User: What surface does the nanobody cover on this target, a DUF7793 domain-containing protein from Bacteroidota?

Target: MNTIETDFDFGKVKIQDDIVIAEMKEGITFDINYNTEFLKFCKDHFKGKTYGYISNRIHSYSVNPTVYIDTAKNSNIRAIAVVSSDPINKGNANIERQFFEHPFEVFSTLEQAIAWMNETLSN

Starting nanobody: QVQLQESGGGLVQPGGSLRLSCAASGSGLNIYALGWYRQAPGKQRELVAAIFSDGTIYYADSVKGRFTISRDNAKNTVYLQMNSLKPEDTAVYYCTAILYDDGVKYWGQGTQVTVSS

Modelled complex:
């Protein structure tokens, strides 16, 4: 089991096998500059392999909408899981899904998201 | 439910200009994003430009500085001003809308843009 953790100004990022798990800090605006930094970190680790991304939404934060487009164009992310117990995040996930052409699902727990991601990536 | 109607396509010489329009109609429209996609023959569909409800604007790198997206909120209409057109801009251009109401992306029927010397 290969595990890497890194603290960024925008939050914590953990890589576990082929899964990237991110937790954004309370109150930040996640913009293109942060996303460039995030995607470079992932690219440096995976070197062209595809991987899964889990957004563990334990804090409230804003996302500049162009980030969704940048991620779709400029990453090797093969699947996205969103973890939140907040019903408002289900509605937001429907909008976010519209920018991503691979599997995208919402879960209540990180455990459920990891299980789904392992299954999804093994195809 | 929303209906999207594109207009303004056509044939133009390289270096020329066109202005695309797209009117969104329907009941209860609460629009999150309006945008333009294009699809050239034999290629995958690509997002060209988008304008979001918060005023944020996106352009594909291939069109930055040449294309301008704008909207008229009173008319629920989005425009794409296309200047300095190149042969590689030849495509069917599709208007899209994403609604807050259901989070669904809706598509127009498309309008042909042909840039030919």
């Amino acid at each position: 089991m290969n595990t890497i953790e890194t603290d960024f100004d925008f939050g914590k990022v953990k890589i576990q096998d082929d899964i990237v798990i991110a937790e954004m800090k309370e109150g930040i605006t996640f913009d293109i500059n942060y996303n460039t930094e995030f995607l470079k970190f992932c690219k440096d680790h995976f070197k062209g392999k595809t991987y899964g991304y889990i957004s563990n939404r334990i804090h409230s934060y804003s996302v500049n909408p162009t980030v969704y487009i940048d991620t779709a164009k400029n990453s090797n992310i093969r699947a996205i899981a969103v973890v939140s117990s907040d019903p408002i995040n289900k509605g937001n996930a429907n909008i976010e899904r519209q920018f991503f052409e691979h599997p995208f699902e919402v879960f209540s727990t990180l455990e459920q998201a990891i299980a789904w991601m392992n299954e999804t990536l093994s195809n | 439910q929303v209906q999207l109607q594109e207009s303004g396509g056509g044939l133009v010489q390289p270096g020329g200009s066109l202005r695309l329009s797209c009117a969104a109609s329907g009941s209860g429209l609460n629009i999150y994003a309006l945008g333009w996609y294009r699809q050239a023959p034999g290629k995958q569909r690509e997002l060209v430009a988008a304008i979001f409800s918060d005023g944020t604007i996106y352009y594909a790198d291939s069109v930055k500085g040449r294309f301008t997206i704008s909207r008229d909120n009173a008319k629920n209409t989005v425009y794409l001003q296309m200047n300095s057109l190149k042969p590689e801009d030849t495509a069917v251009y599709y208007c899209t809308a994403i609604l807050y109401d259901d989070g669904v992306k809706y598509w127009g029927q498309g309008t042909q843009v042909t840039v030919s010397s």

Reply: It covers a largely helical patch of the target: P65, I69 and K73 in one stretch, and I95, Q98 and F99 in another. Numbering runs sequentially along each chain, without an antibody scheme. All structures here are computed, and each mutation's effect is inferred from how a model rates the interface, not from measurement. Each candidate is compared with the template, the best design so far.

User: What does V104→T in the binder's CDR3 do?

Reply: It is predicted to be tolerated, with essentially no change. Either side chain only grazes target Q98, which may be why a hydroxyl matters little. Binder Y32 gains contact with target P65, but the template stays.

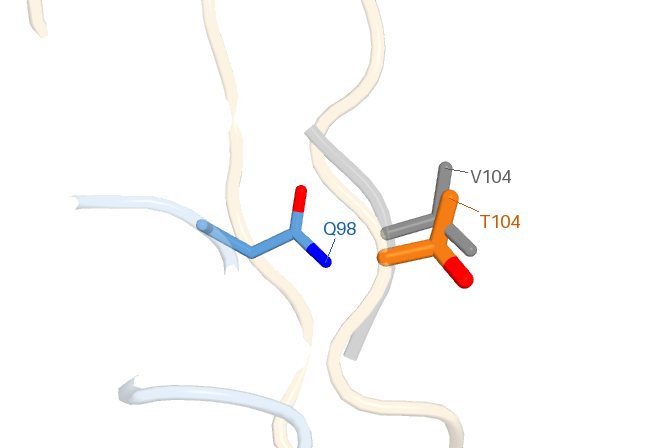
V104→T near target Q98, with the old side chain gray, the new one orange and target residues blue. Each close-up shows one of several predicted models, with close polar atoms joined by dashes; only those that persist from model to model count as bonds in the text.

User: And F52→L/Y58→W in CDR2?

Reply: Computed binding goes down sharply. In the template, F52 lies against target P65, I69 and F99, while Y58 rests on I69 and hydrogen-bonds to K73. The candidate has no reliable placement. Either the smaller leucine or the bulkier tryptophan, which lacks the hydroxyl, could be responsible.

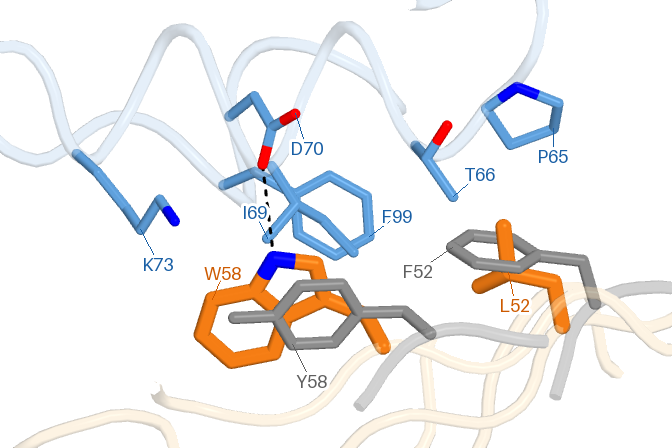
F52→L/Y58→W with target P65, I69, K73 and F99.

User: What about F52→G?

Reply: It is far inferior by the score, and the model cannot settle on a binding mode. Glycine removes the ring that bridges both stretches of the target, probably leaving a hydrophobic gap.

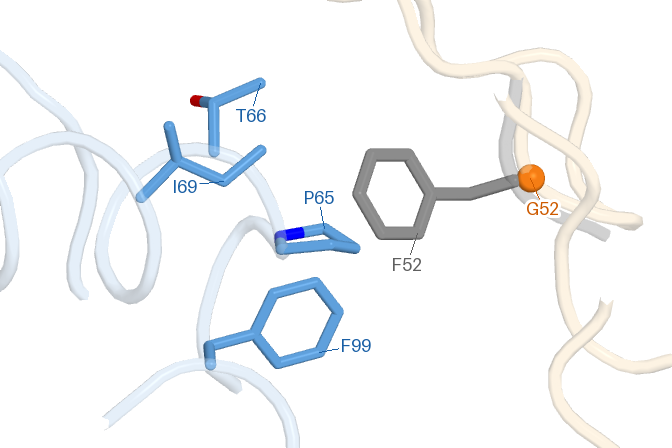
F52→G, overlaid on the template's pose, with target P65, T66, I69 and F99.

User: How does Y32→F/T56→N fare?

Reply: Predicted binding is stronger, and this becomes the template. In CDR1, F32 keeps tyrosine's contacts with target I95 and F99 and adds P65. In CDR2, N56 trades threonine's contact with P65 for a hydrogen bond to target N64. Binder F52 also reaches target T66. A less polar ring plausibly suits the hydrophobic patch, and an amide its polar edge, but neither mutation can be credited alone.

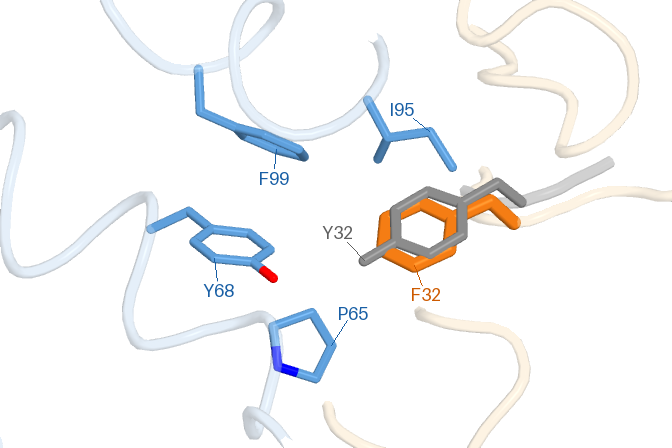
Y32→F with target P65, Y68, I95 and F99.

User: What happens with G103→L in CDR3?

Reply: It is strongly disfavored by the calculation. Leucine keeps glycine's backbone hydrogen bond to target Q98 and adds contact with N94, but binder K105 stops packing against Q98. A side chain here may disturb how the loop sits.

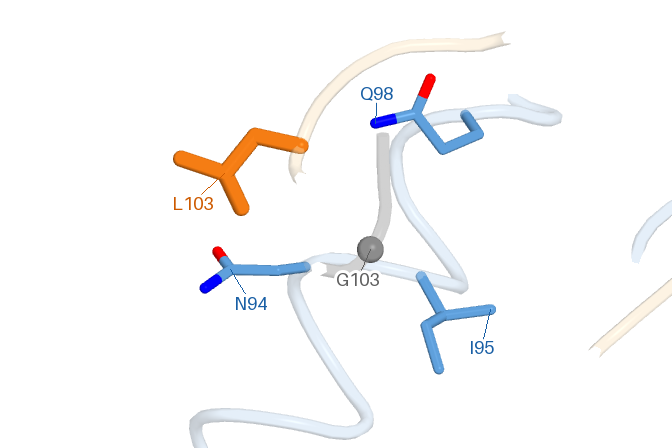
G103→L with target N94, I95 and Q98.

User: And D102→E, next door?

Reply: Computed binding goes down. Both acids merely brush target N94, so the contacts do not explain the loss.

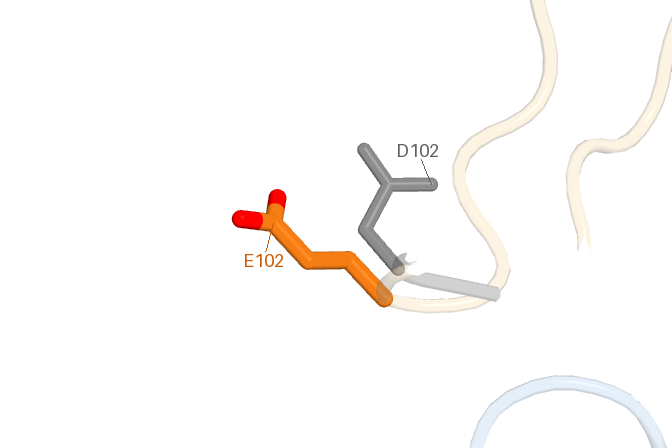
D102→E, with no target residue close enough to be drawn.

User: What does G103→S do?

Reply: It is predicted to be damaging, though less so than leucine. The backbone bond to target Q98 again survives, and binder K105 again loses its packing there. The loop may need glycine's compactness or its backbone freedom.

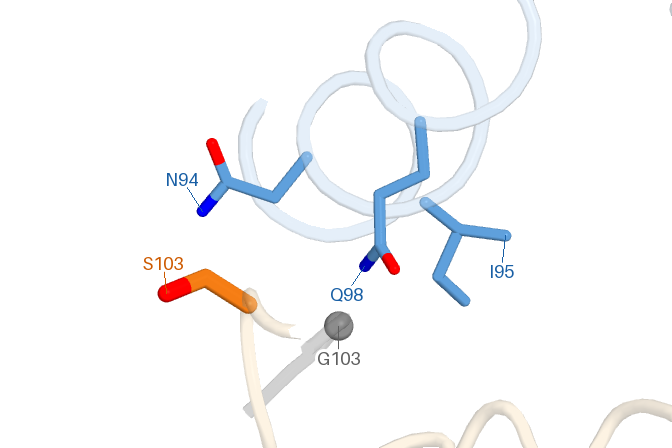
G103→S with target N94, I95 and Q98.

User: How about I98→D/G103→A?

Reply: Predicted binding is much weaker, with no dependable pose. Binder I98, in CDR3, normally nestles against target I95, Q98 and F99, where burying a charge would likely be costly. Glycine 103 is lost too, so the blame cannot be divided.

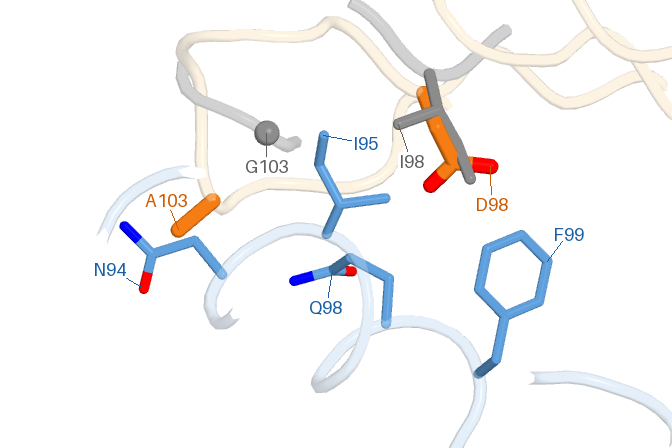
I98→D/G103→A with target N94, I95, Q98 and F99.

User: And Y58→D/K105→N?

Reply: The pair is heavily disfavored by the calculation, and its placement is uncertain. Aspartate might attract target K73, but cannot cover I69 as tyrosine does. Binder K105 lies along target Q98 and hydrogen-bonds to its backbone, which the shorter asparagine may not reach. Either change could matter.

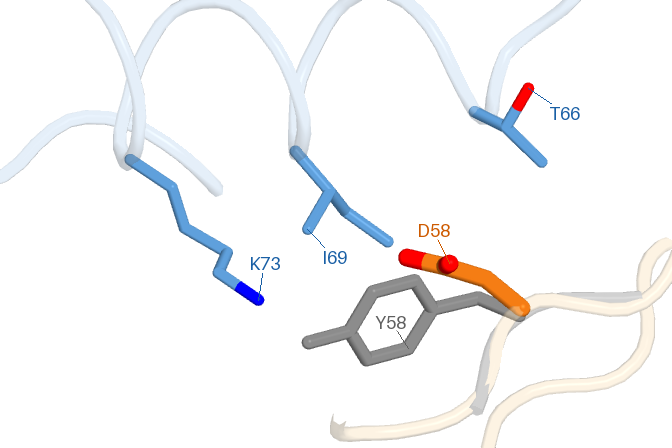
Y58→D, overlaid on the template's pose, with target T66, I69 and K73.

User: What comes of I57→E/Y58→Q?

Reply: It is greatly inferior by the score and yields no trustworthy complex. Binder I57 only skims target T66, so I suspect the loss of Y58's ring against I69 and K73, though the added charge may contribute.

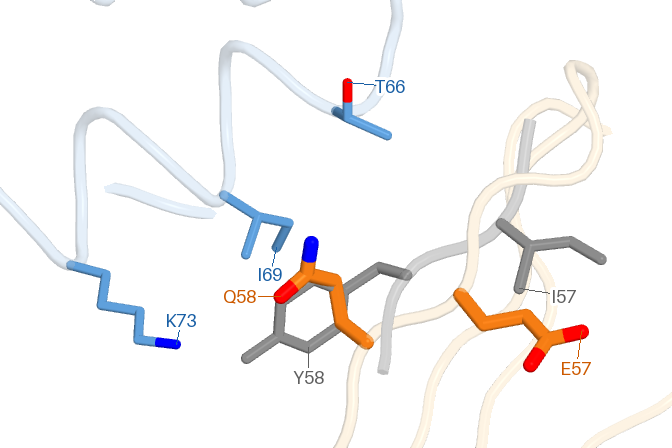
I57→E/Y58→Q with target T66, I69 and K73.

User: What about Y58→R?

Reply: Computed binding drops steeply, and no convincing pose emerges. This shows that replacing Y58 can do the predicted damage by itself. Arginine probably fails to reproduce the ring's fit on target I69, and it may also repel K73.

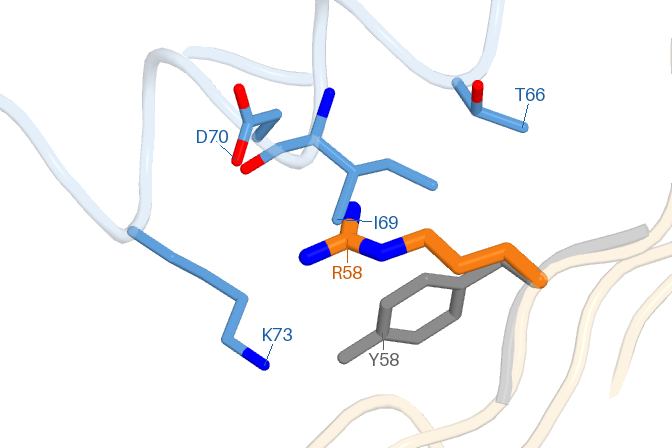
Y58→R, overlaid on the template's pose, with target T66, I69, D70 and K73.

User: How does I98→H fare?

Reply: It is predicted to be severely damaging, leaving the binder's position unresolved. A flat, polar ring replaces the branched hydrocarbon beside target I95, Q98 and F99. Like the aspartate candidate, this suggests that the spot needs nonpolar packing.

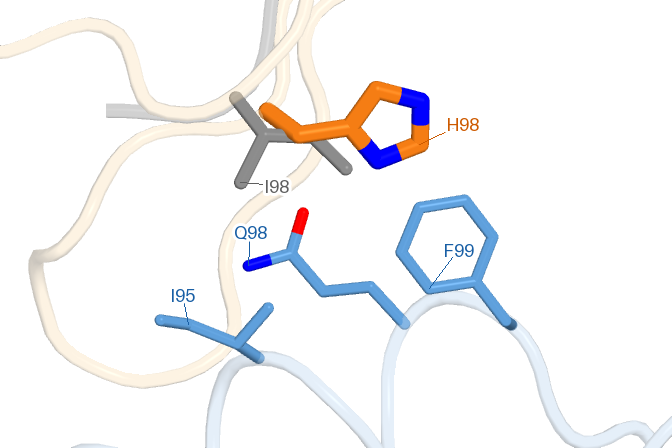
I98→H with target I95, Q98 and F99.

User: And F52→W/L99→Q?

Reply: Predicted binding is far weaker, without a credible pose. Tryptophan may be too large for the space F52 fills among target P65, T66, I69 and F99. Binder L99 hardly meets target I95, but its replacement could affect CDR3's shape, so the cause stays open.

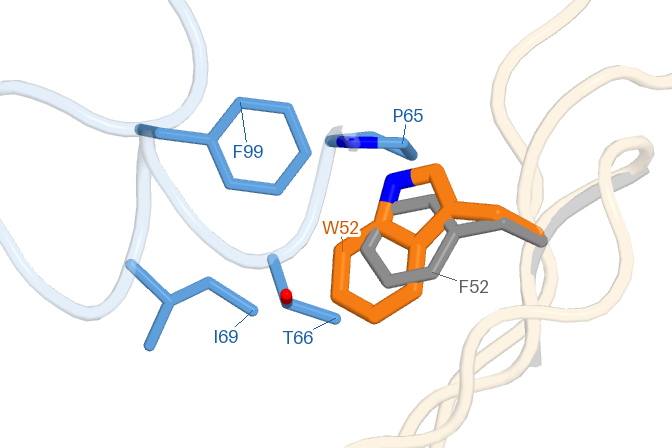
F52→W, overlaid on the template's pose, with target P65, T66, I69 and F99.

User: What does A33→M in CDR1 do?

Reply: It is favored by the calculation and joins F32 and N56 in the template. Alanine makes no consistent target contact, whereas methionine reaches target F99. Its long, flexible, nonpolar side chain probably fills spare room beside that ring.

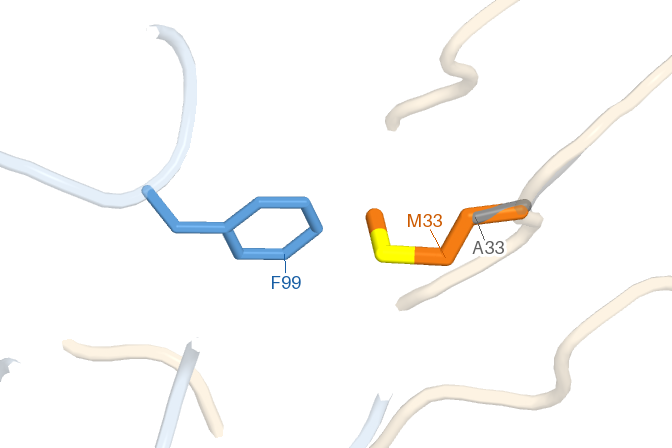
A33→M with target F99.

User: How about Y100→K/G103→P?

Reply: The candidate is inferior by the score. Binder Y100 rests against target I95, which lysine scarcely reaches. Proline keeps the backbone bond to target Q98 and adds contact with N94, but stiffens the loop. Either the lost ring or the lost glycine could explain the decline.

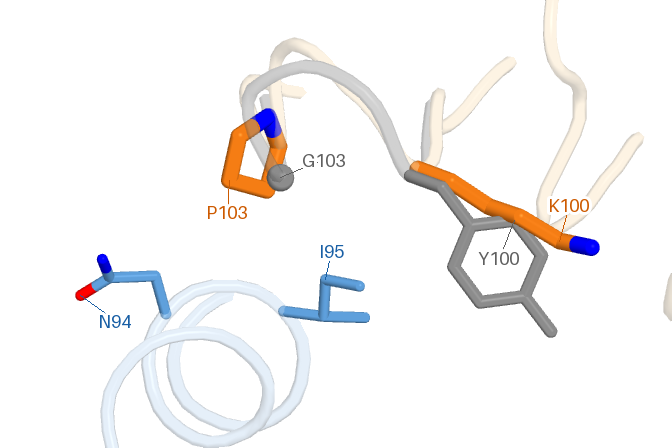
Y100→K/G103→P with target N94 and I95.

User: What happens with N56→R/Y58→R?

Reply: Computed binding falls a long way, and the model finds no firm arrangement. The candidate gives up both the amide that bonds to target N64 and the tyrosine that engages I69 and K73. Y58→R is already very damaging in prediction, so this says little about position 56.

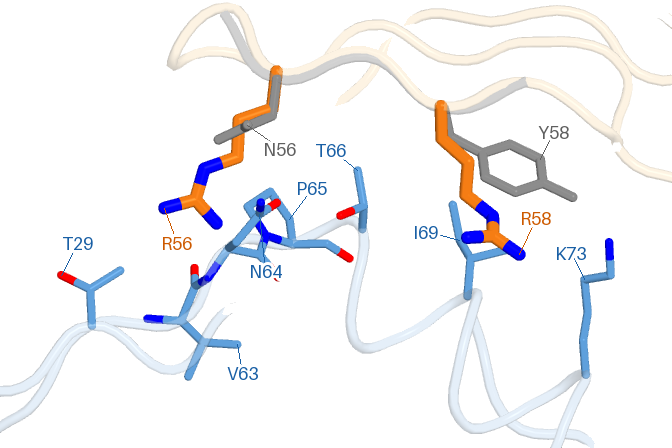
N56→R/Y58→R, overlaid on the template's pose, with target N64, P65, I69 and K73.

User: And N56→L/I57→T?

Reply: Predicted binding is weaker. Leucine leans on target P65 instead of hydrogen-bonding to N64, and binder D54 loses its own contact with P65. Position 57 stays at the fringe of target T66. The lost polar pairing is a plausible cause, although it is not isolated.

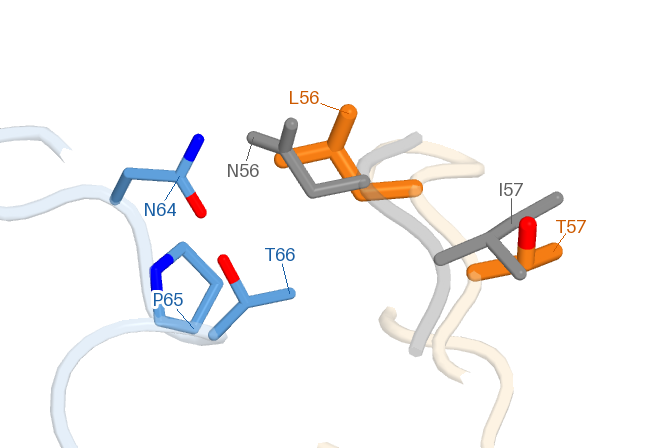
N56→L/I57→T with target N64, P65 and T66.

User: Which design comes out best overall?

Reply: The template carrying Y32→F/A33→M/T56→N. It is far superior to the start by the score, though its predicted interface is only moderately confident.

Final nanobody: QVQLQESGGGLVQPGGSLRLSCAASGSGLNIFMLGWYRQAPGKQRELVAAIFSDGNIYYADSVKGRFTISRDNAKNTVYLQMNSLKPEDTAVYYCTAILYDDGVKYWGQGTQVTVSS

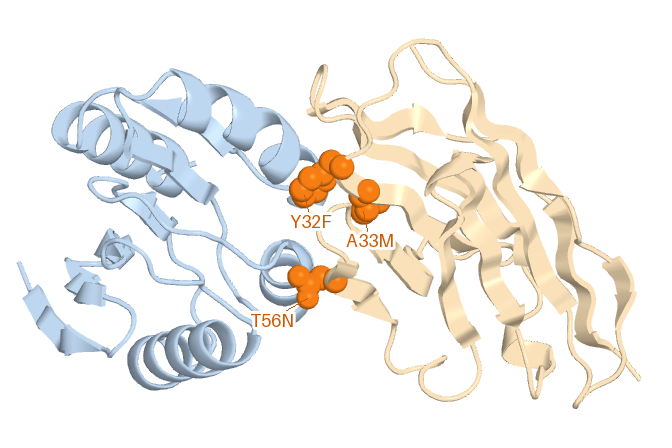
The final complex, with the target pale blue, the binder pale orange and side chains that differ from the start as orange spheres.

User: What does this target want from a binder?

Reply: The predictions favor close hydrophobic cover of target P65, I69, I95 and F99. On the binder, that means phenylalanine at 52, isoleucine at 98 and methionine at 33, supported by aromatic rings at 32 and 100 and by framework L47 against target I69.

Around that core, they favor binder Y58, which both covers target I69 and bonds to K73, and G103, whose backbone bonds to target Q98. Binder N56 and K105 add hydrogen bonds to target N64 and Q98, though neither is changed in isolation.

They disfavor resizing binder F52, replacing Y58, putting polar residues at 98, adding a side chain at 103 and lengthening D102 to glutamate. Several of these warnings rest partly on paired mutations, and whether any design really binds is unknown.